Substitutions in a minibinder against a gamma-glutamylcyclotransferase

The target, a gamma-glutamylcyclotransferase from Gammaproteobacteria or possibly one domain of it, has the sequence: MTTYLYAAYGSNLHPTRLVRRVPSAKLIDTARVPGFDLHFHKRSVDGSAKCDIVAAAGEIHVAVFEILLKEKPLLDKVEGLGIGYDEMQIAVPGVGGCWAYKAIDSHIEPTLISYTWYKAMVLLGCEFHGFPDRYTQKVREVAHQRDQDEQRHQENSLLVEGMRNGT

The starting binder, 84 residues long, has the sequence: MLTEEQLKKLKVILEENAPIVLKIVEIIDELIKKGLNANTPEKREKAKEYVIKQMREEGVTDEKLLLILFEYSFDLAKEADQGN

Here is the predicted structure of the unmutated complex.
């Protein structure tokens, strides 16, 4: 079966979340990738900010997953490829070329604030992989707001609790 | 709560049927856009019946399989748009 490599830097860092989206996902490595900064500025249809990477003098940390190529359309659909995200290849040290999602310029909106549940998912991913404290602390310092849609808040809070408990 | 063995079986079923899952997700996405977000058990059951009917018309007739795939695909479709 043909596979591809996916480099996650946002809420898909945590295997519990990613495997729900694409069942074949298998964690194969983590890596520091220089030449990027992590931003919480991609506009979502839910009115909040999601993760993006921006070429810069800094670094990001990624989890690399191997996924069946036939499942790529599922992940692309979930991520809104061609709507709010585009895709790019990034060179991941020790691994090689990986697909990553990148916010389309029209969906970069730096004034938006991430929901508390979304930030929690990203933070749990960083903690799960043991990313350096300085990097993880930057995520902890990101502004966040409570999701005013009560049903969405409750559903995502349950997902966050499942990620904490390994479910 | 699924056992480890049951989870392995489910993953195999989902991997073997990825094209069907994608089609079901697309149907559910269209229903959500039309305002059927299936936020009640009644609305979810209506969505299920509609999806099963549509898939049977496309030649997928194994109802037990469709029920398994619907629940997974529905949860996946609801997570769409929640971000990278």
């Amino acid at each position: 079966m043909t596979t591809y490599l996916y480099a996650a830097y946002g809420s898909n860092l945590h295997p519990t979340r990613l495997v729900r989206r694409v069942p074949s996902a298998k964690l194969i490595d983590t890596a520091r990738v220089p030449g990027f900064d992590l931003h919480f500025h991609k506009r979502s249809v839910d009115g909040s900010a999601k993760c993006d990477i921006v070429a810069a003098a800094g670094e990001i940390h990624v989890a690399v997953f191997e996924i069946l190529l036939k499942e790529k359309p599922l992940l692309d659909k979930v991520e809104g490829l061609g709507i709010g995200y585009d895709e790019m290849q990034i060179a991941v040290p020790g691994v090689g070329g990986c697909w990553a999602y990148k916010a389309i310029d029209s969906h970069i909106e730096p004034t938006l604030i991430s929901y508390t549940w979304y930030k929690a998912m990203v933070l749990l991913g960083c903690e799960f992989h043991g990313f350096p404290d300085r990097y993880t602390q930057k995520v902890r310092e990101v502004a966040h707001q409570r999701d005013q849609d009560e049903q969405r808040h409750q559903e995502n809070s349950l997902l966050v609790e499942g990620m904490r408990n390994g479910t | 709560m699924l056992t480890e063995e049951q989870l392995k079986k489910l993953k195999v079923i989902l991997e073997e049927n990825a094209p069907i899952v994608l089609k079901i997700v697309e149907i559910i996405d269209e229903l959500i856009k039309k305002g059927l977000n299936a936020n009640t058990p009644e609305k979810r059951e209506k969505a299920k019946e509609y999806v099963i009917k549509q898939m049977r018309e496309e030649g997928v007739t194994d109802e037990k399989l469709l029920l398994i795939l619907f629940e997974y695909s529905f949860d996946l479709a609801k997570e769409a748009d929640q971000g990278n």

The site on the target includes a helical stretch bearing Arg20 and Arg21, the nearby loop residue Pro23, and a helix running from Lys70 through Leu74 to Val78. Strand and loop residues such as Tyr9, Ser44 and Lys50 also belong to it, as does the helical Glu155. Nothing here was measured: all structures and effects on binding are computed predictions.

Each variant is built on and compared with the template, the best design up to that point. Residues belong to the binder unless assigned to the target. The first template is the starting binder, which the model cannot place on the target with confidence.

Glu16Asn, in helix 1, leaves predicted affinity about where it was. The substitution exchanges a negative charge for a shorter, neutral amide, but the binder's position is uncertain with either residue. The template keeps Glu16.

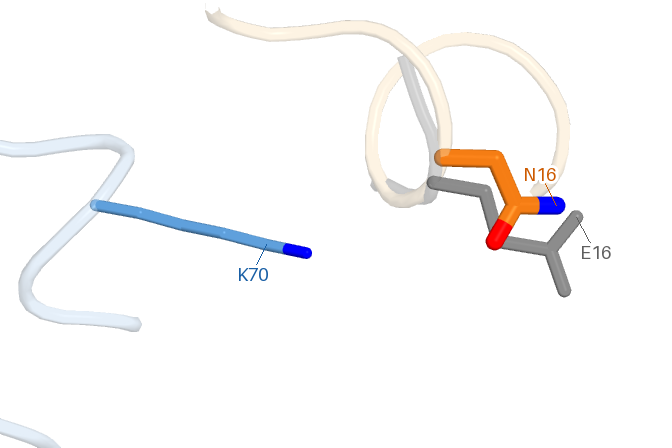
Glu16Asn beside target Lys70, with the old side chain in gray, the new one in orange and target residues in blue. These views use one predicted model apiece and draw its polar contacts as dashes; the text follows the consensus of the predictions, so the two can differ.

With Glu16Lys/Glu79Ile, the modelled interaction gets weaker. The pair reverses a charge in helix 1 and replaces an acid in helix 3 with a branched hydrophobic residue. No reliable pose emerges, and the loss cannot be assigned to either substitution.

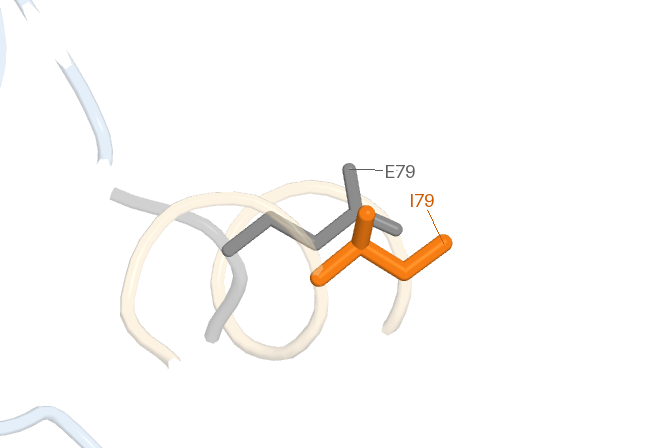
Glu79Ile, with the old binder laid onto the new pose and no target residue near enough to be drawn.

Predicted affinity falls with Leu22Glu/Lys78Trp. Helix 1 trades a hydrophobic side chain for a charged one, while helix 3 trades a charge for a bulky ring. The placement remains uncertain, so no contacts are available to explain the result.

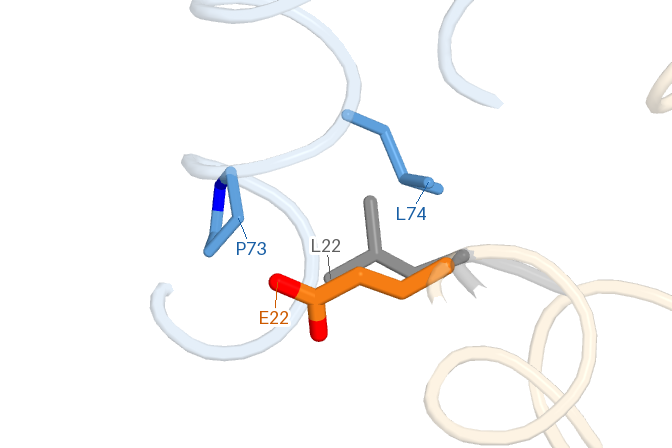
Leu22Glu with target Pro73 and Leu74.

Leu76Gln, in helix 3, weakens the modelled interaction. Glutamine is similar in size to leucine but polar, so it may be a poorer partner for nonpolar surfaces in either protein. Without a dependable pose, that reading is tentative.

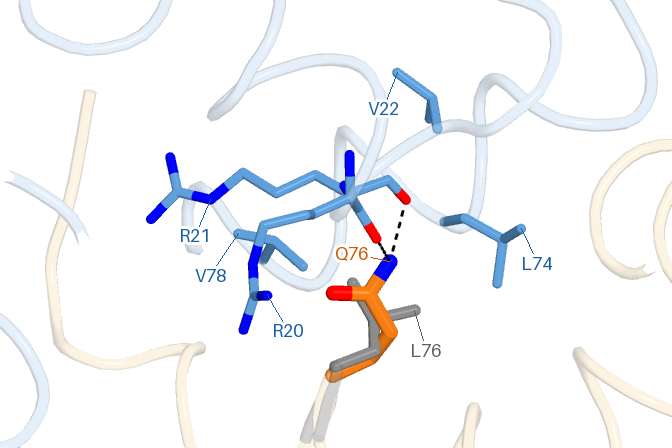
Leu76Gln among target Arg20, Arg21, Val22, Leu74 and Val78.

Glu16Met lowers predicted affinity. A flexible, nonpolar side chain at this position does not settle the binder on the target, and the cause of the decline is unclear.

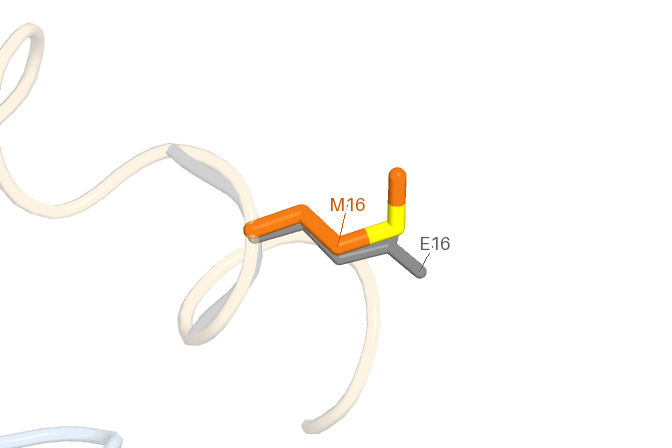
Glu16Met, shown with the old binder superposed on the new pose and no target residue within drawing range.

For Tyr72Phe/Glu79Tyr, the modelled interaction is weaker. Helix 3 loses a hydroxyl at one position and exchanges an acid for an aromatic ring at the other. The pose is still unresolved and the two effects cannot be separated, so the starting binder remains the template.

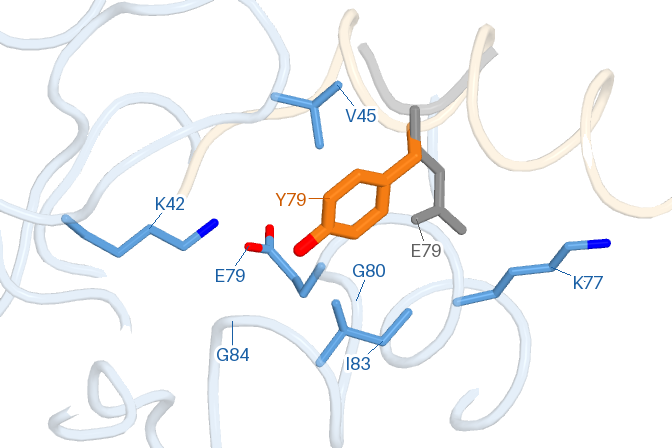
Glu79Tyr near target Lys42, Val45, Lys77, Glu79 and Gly80, with the old binder laid onto the new pose.

Ala18Tyr raises predicted affinity, and the binder now takes a confident pose. From helix 1, the tyrosine packs against target Lys70, Glu71 and Leu74 and forms a hydrogen bond with target Glu71. Its ring can cover leucine and the nonpolar stems of the charged residues while its hydroxyl meets a polar partner. Alanine can offer little of this, which probably explains why tyrosine anchors the helix. This variant becomes the template.

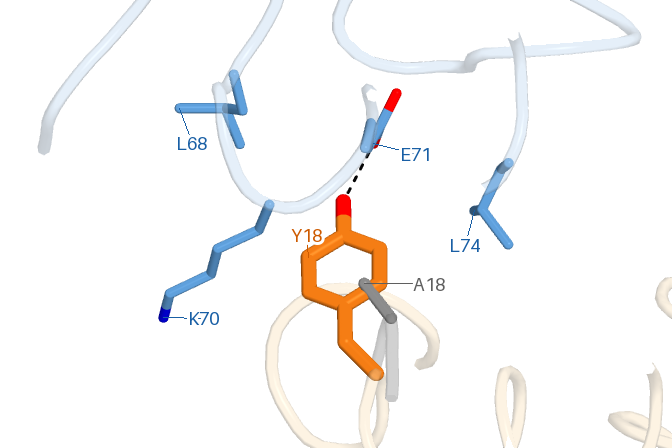
Ala18Tyr with target Leu68, Lys70, Glu71 and Leu74.

The modelled interaction gets stronger with Asp81Gly, in the C-terminal loop. The aspartate forms a salt bridge with target Lys42, packs on target Val45 and hydrogen-bonds to that valine's backbone. Glycine gives these up but keeps main-chain hydrogen bonds to target Ser44 and Val78; elsewhere, Leu22 slips off target Leu74. The lost contacts do not account for a gain. Glycine may let the loop bend more comfortably, or spare it the cost of partly burying a charge. Gly81 is carried forward.

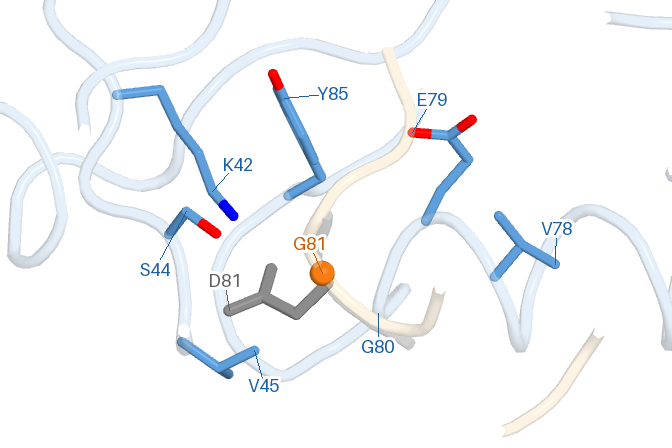
Asp81Gly among target Lys42, Ser44, Val45, Val78, Glu79, Gly80 and Tyr85.

Glu79Gln makes little difference to predicted affinity. A salt bridge to target Arg21 becomes a hydrogen bond, and the glutamine also packs on target Val78. In the tail, Gly81, Gln82 and Asn84 gain hydrogen bonds to target Val45, Lys50 and Tyr6, respectively, while Gly83 loses one to target Ser11. Met1 also leaves target Gly162. The exchanges appear to balance, and Glu79 stays.

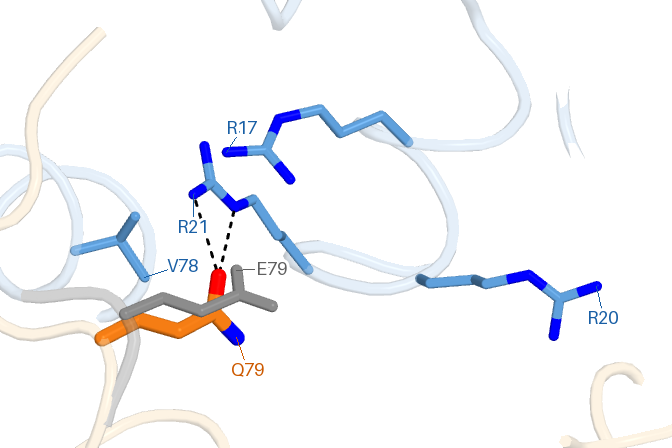
Glu79Gln with target Arg17, Arg20, Arg21 and Val78.

Predicted affinity rises with Lys43Glu/Asp75Glu. Neither position, in helix 2 and helix 3 respectively, touches the target consistently before or after. The differences appear in the tail, where the Gln82 backbone gains hydrogen bonds to target Ser44 and Lys50, Asn84 bonds to target Tyr6, and Gly83 releases target Ser11. An indirect effect through the binder's charge or helix stability is plausible, but neither substitution can be credited alone. Both enter the template.

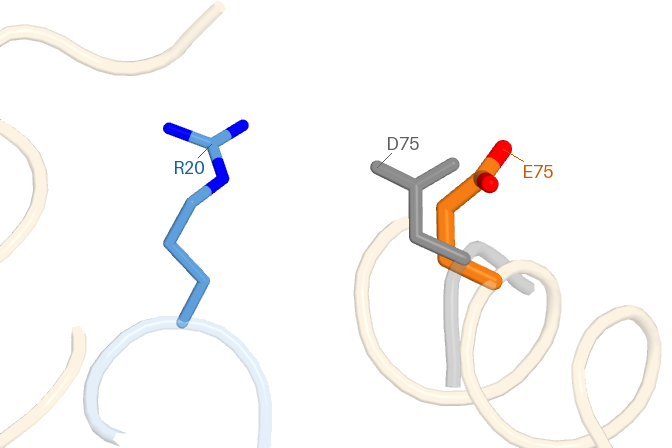
Asp75Glu near target Arg20.

With Glu79Asp, the modelled interaction is essentially unchanged. The shorter acid only grazes target Arg21 and Val78, so the salt bridge disappears, and Leu76 also stops packing on that arginine. Taken with the glutamine variant, this suggests that the salt bridge contributes little net strength. The template retains glutamate.

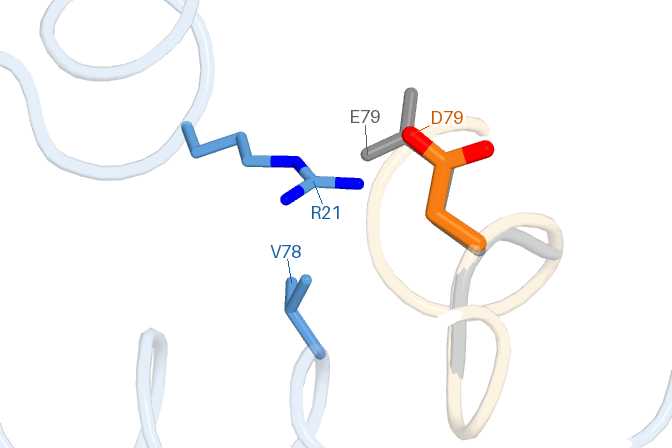
Glu79Asp with target Arg21 and Val78.

Leu22Phe holds predicted affinity roughly level. In the current template Leu22 again rests on target Leu74, and phenylalanine keeps that contact while extending to target Pro73. This nonpolar patch seems to accommodate a larger side chain without rewarding it, and leucine is kept.

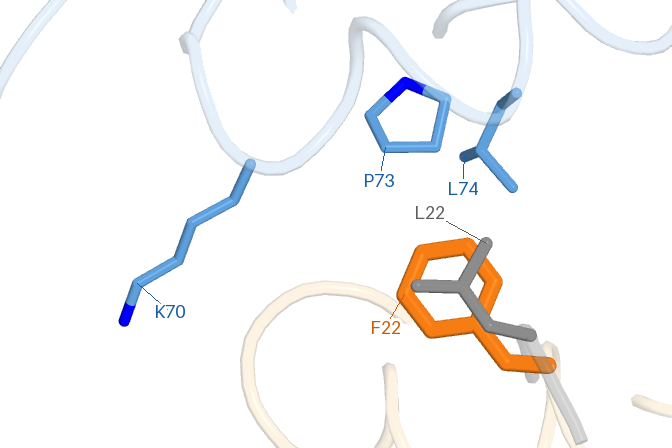
Leu22Phe beside target Lys70, Pro73 and Leu74.

Asp29Asn/Ala80Gly makes the modelled interaction much weaker, and the binder no longer has a well-defined pose. In the template, both residues engage target Lys77: Asp29 in helix 1 packs on it and forms a salt bridge, and Ala80 packs on it from the loop. The variant removes the complementary charge and the methyl group together, and a second glycine beside Gly81 may also loosen the tail. The result points to target Lys77 as an anchor, without showing which substitution costs more.

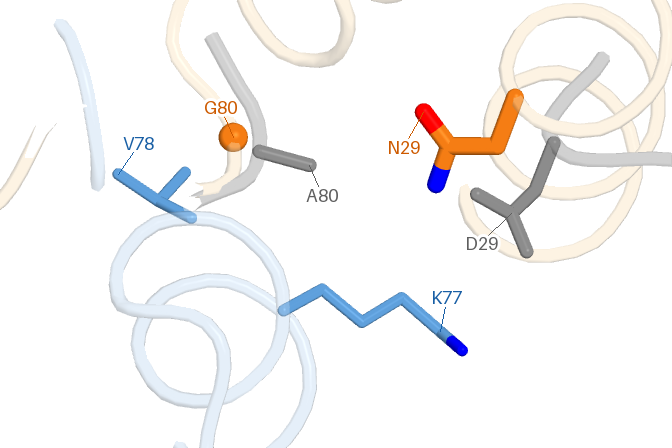
Asp29Asn and Ala80Gly with target Lys77 and Val78.

Leu10Val strengthens the modelled interaction. Neither side chain at this helix 1 position makes lasting contact with the target, but its neighbors gain some: Glu4 forms a salt bridge with target Arg20, Leu7 packs on the same arginine, and Glu15 packs on target Met1. The smaller residue may alter the binder's internal packing so that the start of the helix sits closer to the target. Val10 joins the template.

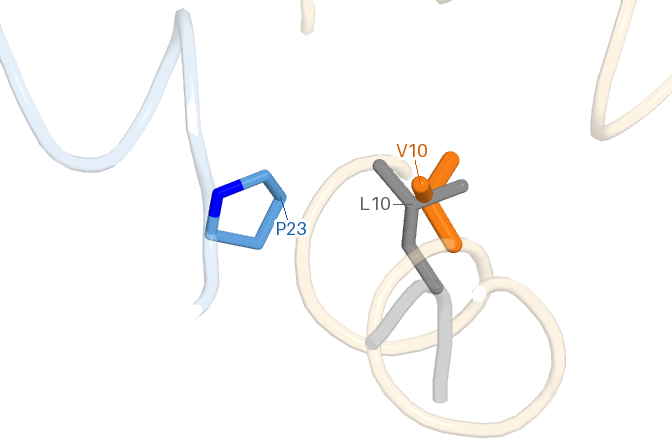
Leu10Val near target Pro23.

Predicted affinity falls sharply with Glu15Lys. The glutamate in helix 1 lies against target Met1, whereas the lysine finds no stable partner. Target Arg20 loses its salt bridge with Glu4 and its hydrogen bond with the Leu2 backbone, and Lys11 stops packing on target Pro23. A new hydrogen bond from Tyr72 to the backbone of target Arg20 does not compensate. A positive charge may be unwelcome near the target's amino terminus and basic residues, unsettling this end of the helix.

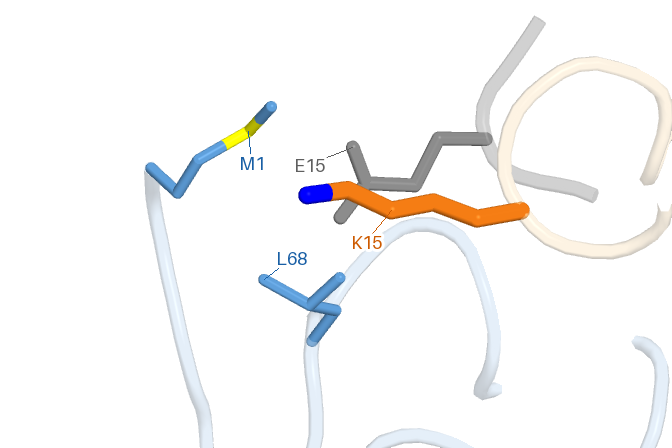
Glu15Lys with target Met1 and Leu68.

Thr3Ser/Lys9Glu also brings a large drop in predicted affinity. Thr3, in the N-terminal loop, only brushes target Arg20, and serine loses even that; position 9 in helix 1 has no persistent target contact with either charge. The salt bridge from Glu4 to target Arg20 breaks, while Asn84 gains packing on target Glu79. The direct contacts explain little. One or both substitutions may disturb how the start of helix 1 is held.

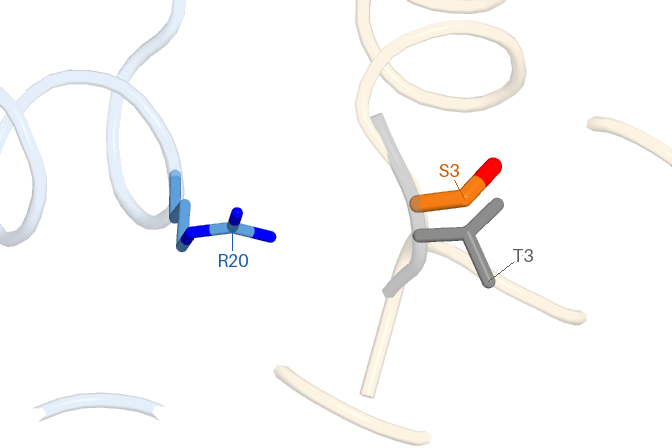
Thr3Ser beside target Arg20.

Tyr18Ala, which restores the original residue, greatly weakens the modelled interaction. Alanine still touches target Lys70, but the packing on target Glu71 and Leu74 and the hydrogen bond are gone. Glu15 now contacts target Ser24 and Lys70 and comes close to the like charge of target Glu71, while Leu2, Glu4 and Leu7 all lose their contacts with target Arg20. The tyrosine thus appears to position much of helix 1, even with the later substitutions present.

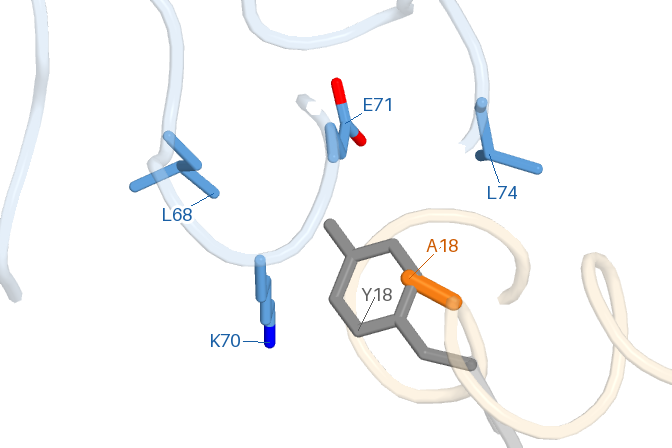
Tyr18Ala with target Leu68, Lys70, Glu71 and Leu74.

With Lys11Ala, predicted affinity falls. The lysine reaches from helix 1 to pack on target Pro23 and donate a hydrogen bond to its backbone, whereas alanine makes only marginal contact. A long nonpolar stem with a polar tip seems well matched to this proline, and Lys11 is retained.

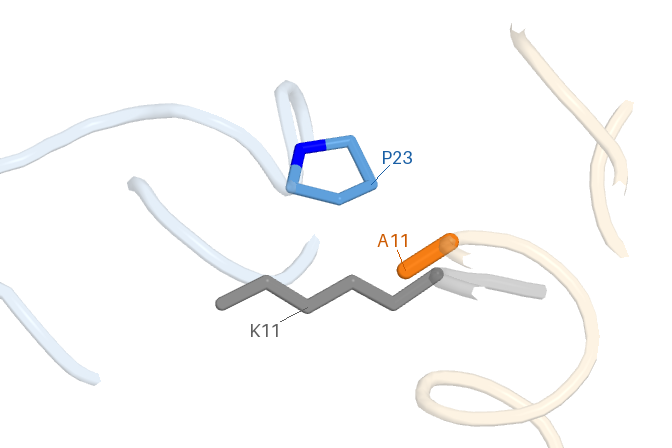
Lys11Ala beside target Pro23.

The best design overall carries Leu10Val/Ala18Tyr/Lys43Glu/Asp75Glu/Asp81Gly. Its modelled interaction is far stronger than that of the starting binder, and its interface is predicted with confidence. Its sequence is: MLTEEQLKKVKVILEENYPIVLKIVEIIDELIKKGLNANTPEEREKAKEYVIKQMREEGVTDEKLLLILFEYSFELAKEAGQGN

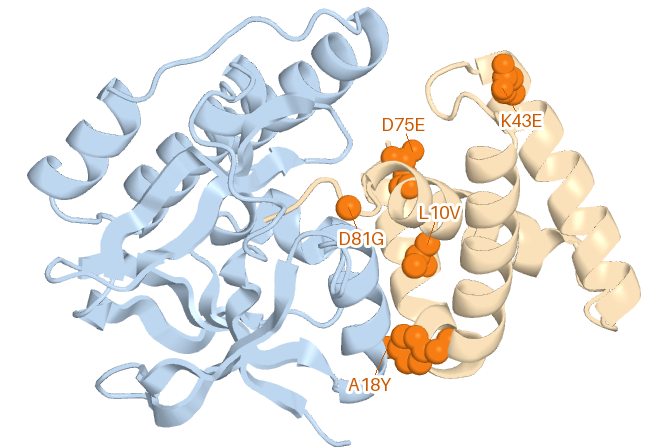
The final complex, with the target in pale blue, the binder in pale orange and side chains that differ from the start as orange spheres.

For this target, the predictions favor a helix anchored by tyrosine at position 18, with its ring against target Lys70, Glu71 and Leu74 and its hydroxyl available for hydrogen bonding. Beside it, position 22 accepts leucine or phenylalanine over target Leu74, and Asp29 and Ala80 together hold target Lys77. Toward the N-terminus, the favored arrangement has a long hydrogen-bond donor at position 11 for target Pro23, glutamate at 15, and the smaller valine at 10. The salt bridge between Glu4 and target Arg20 accompanies that arrangement and is missing from several much weaker predicted complexes, although Glu4 itself is never varied.

In helix 3, the predictions favor hydrophobic Leu76, which packs on target Arg21, Leu74 and Val78, while position 79 tolerates glutamate, glutamine or aspartate. Glu43 and Glu75 are supported only as a pair, and Glu75 ends up near the like charge of target Glu155. The tail does better with glycine than aspartate at 81 and attaches largely through backbone hydrogen bonds. The changes to avoid, by these predictions, are shortening residue 11 or 18 to alanine, placing lysine at 15, making residue 76 polar, removing both side-chain contacts of Asp29 and Ala80 with target Lys77, and combining serine at 3 with glutamate at 9.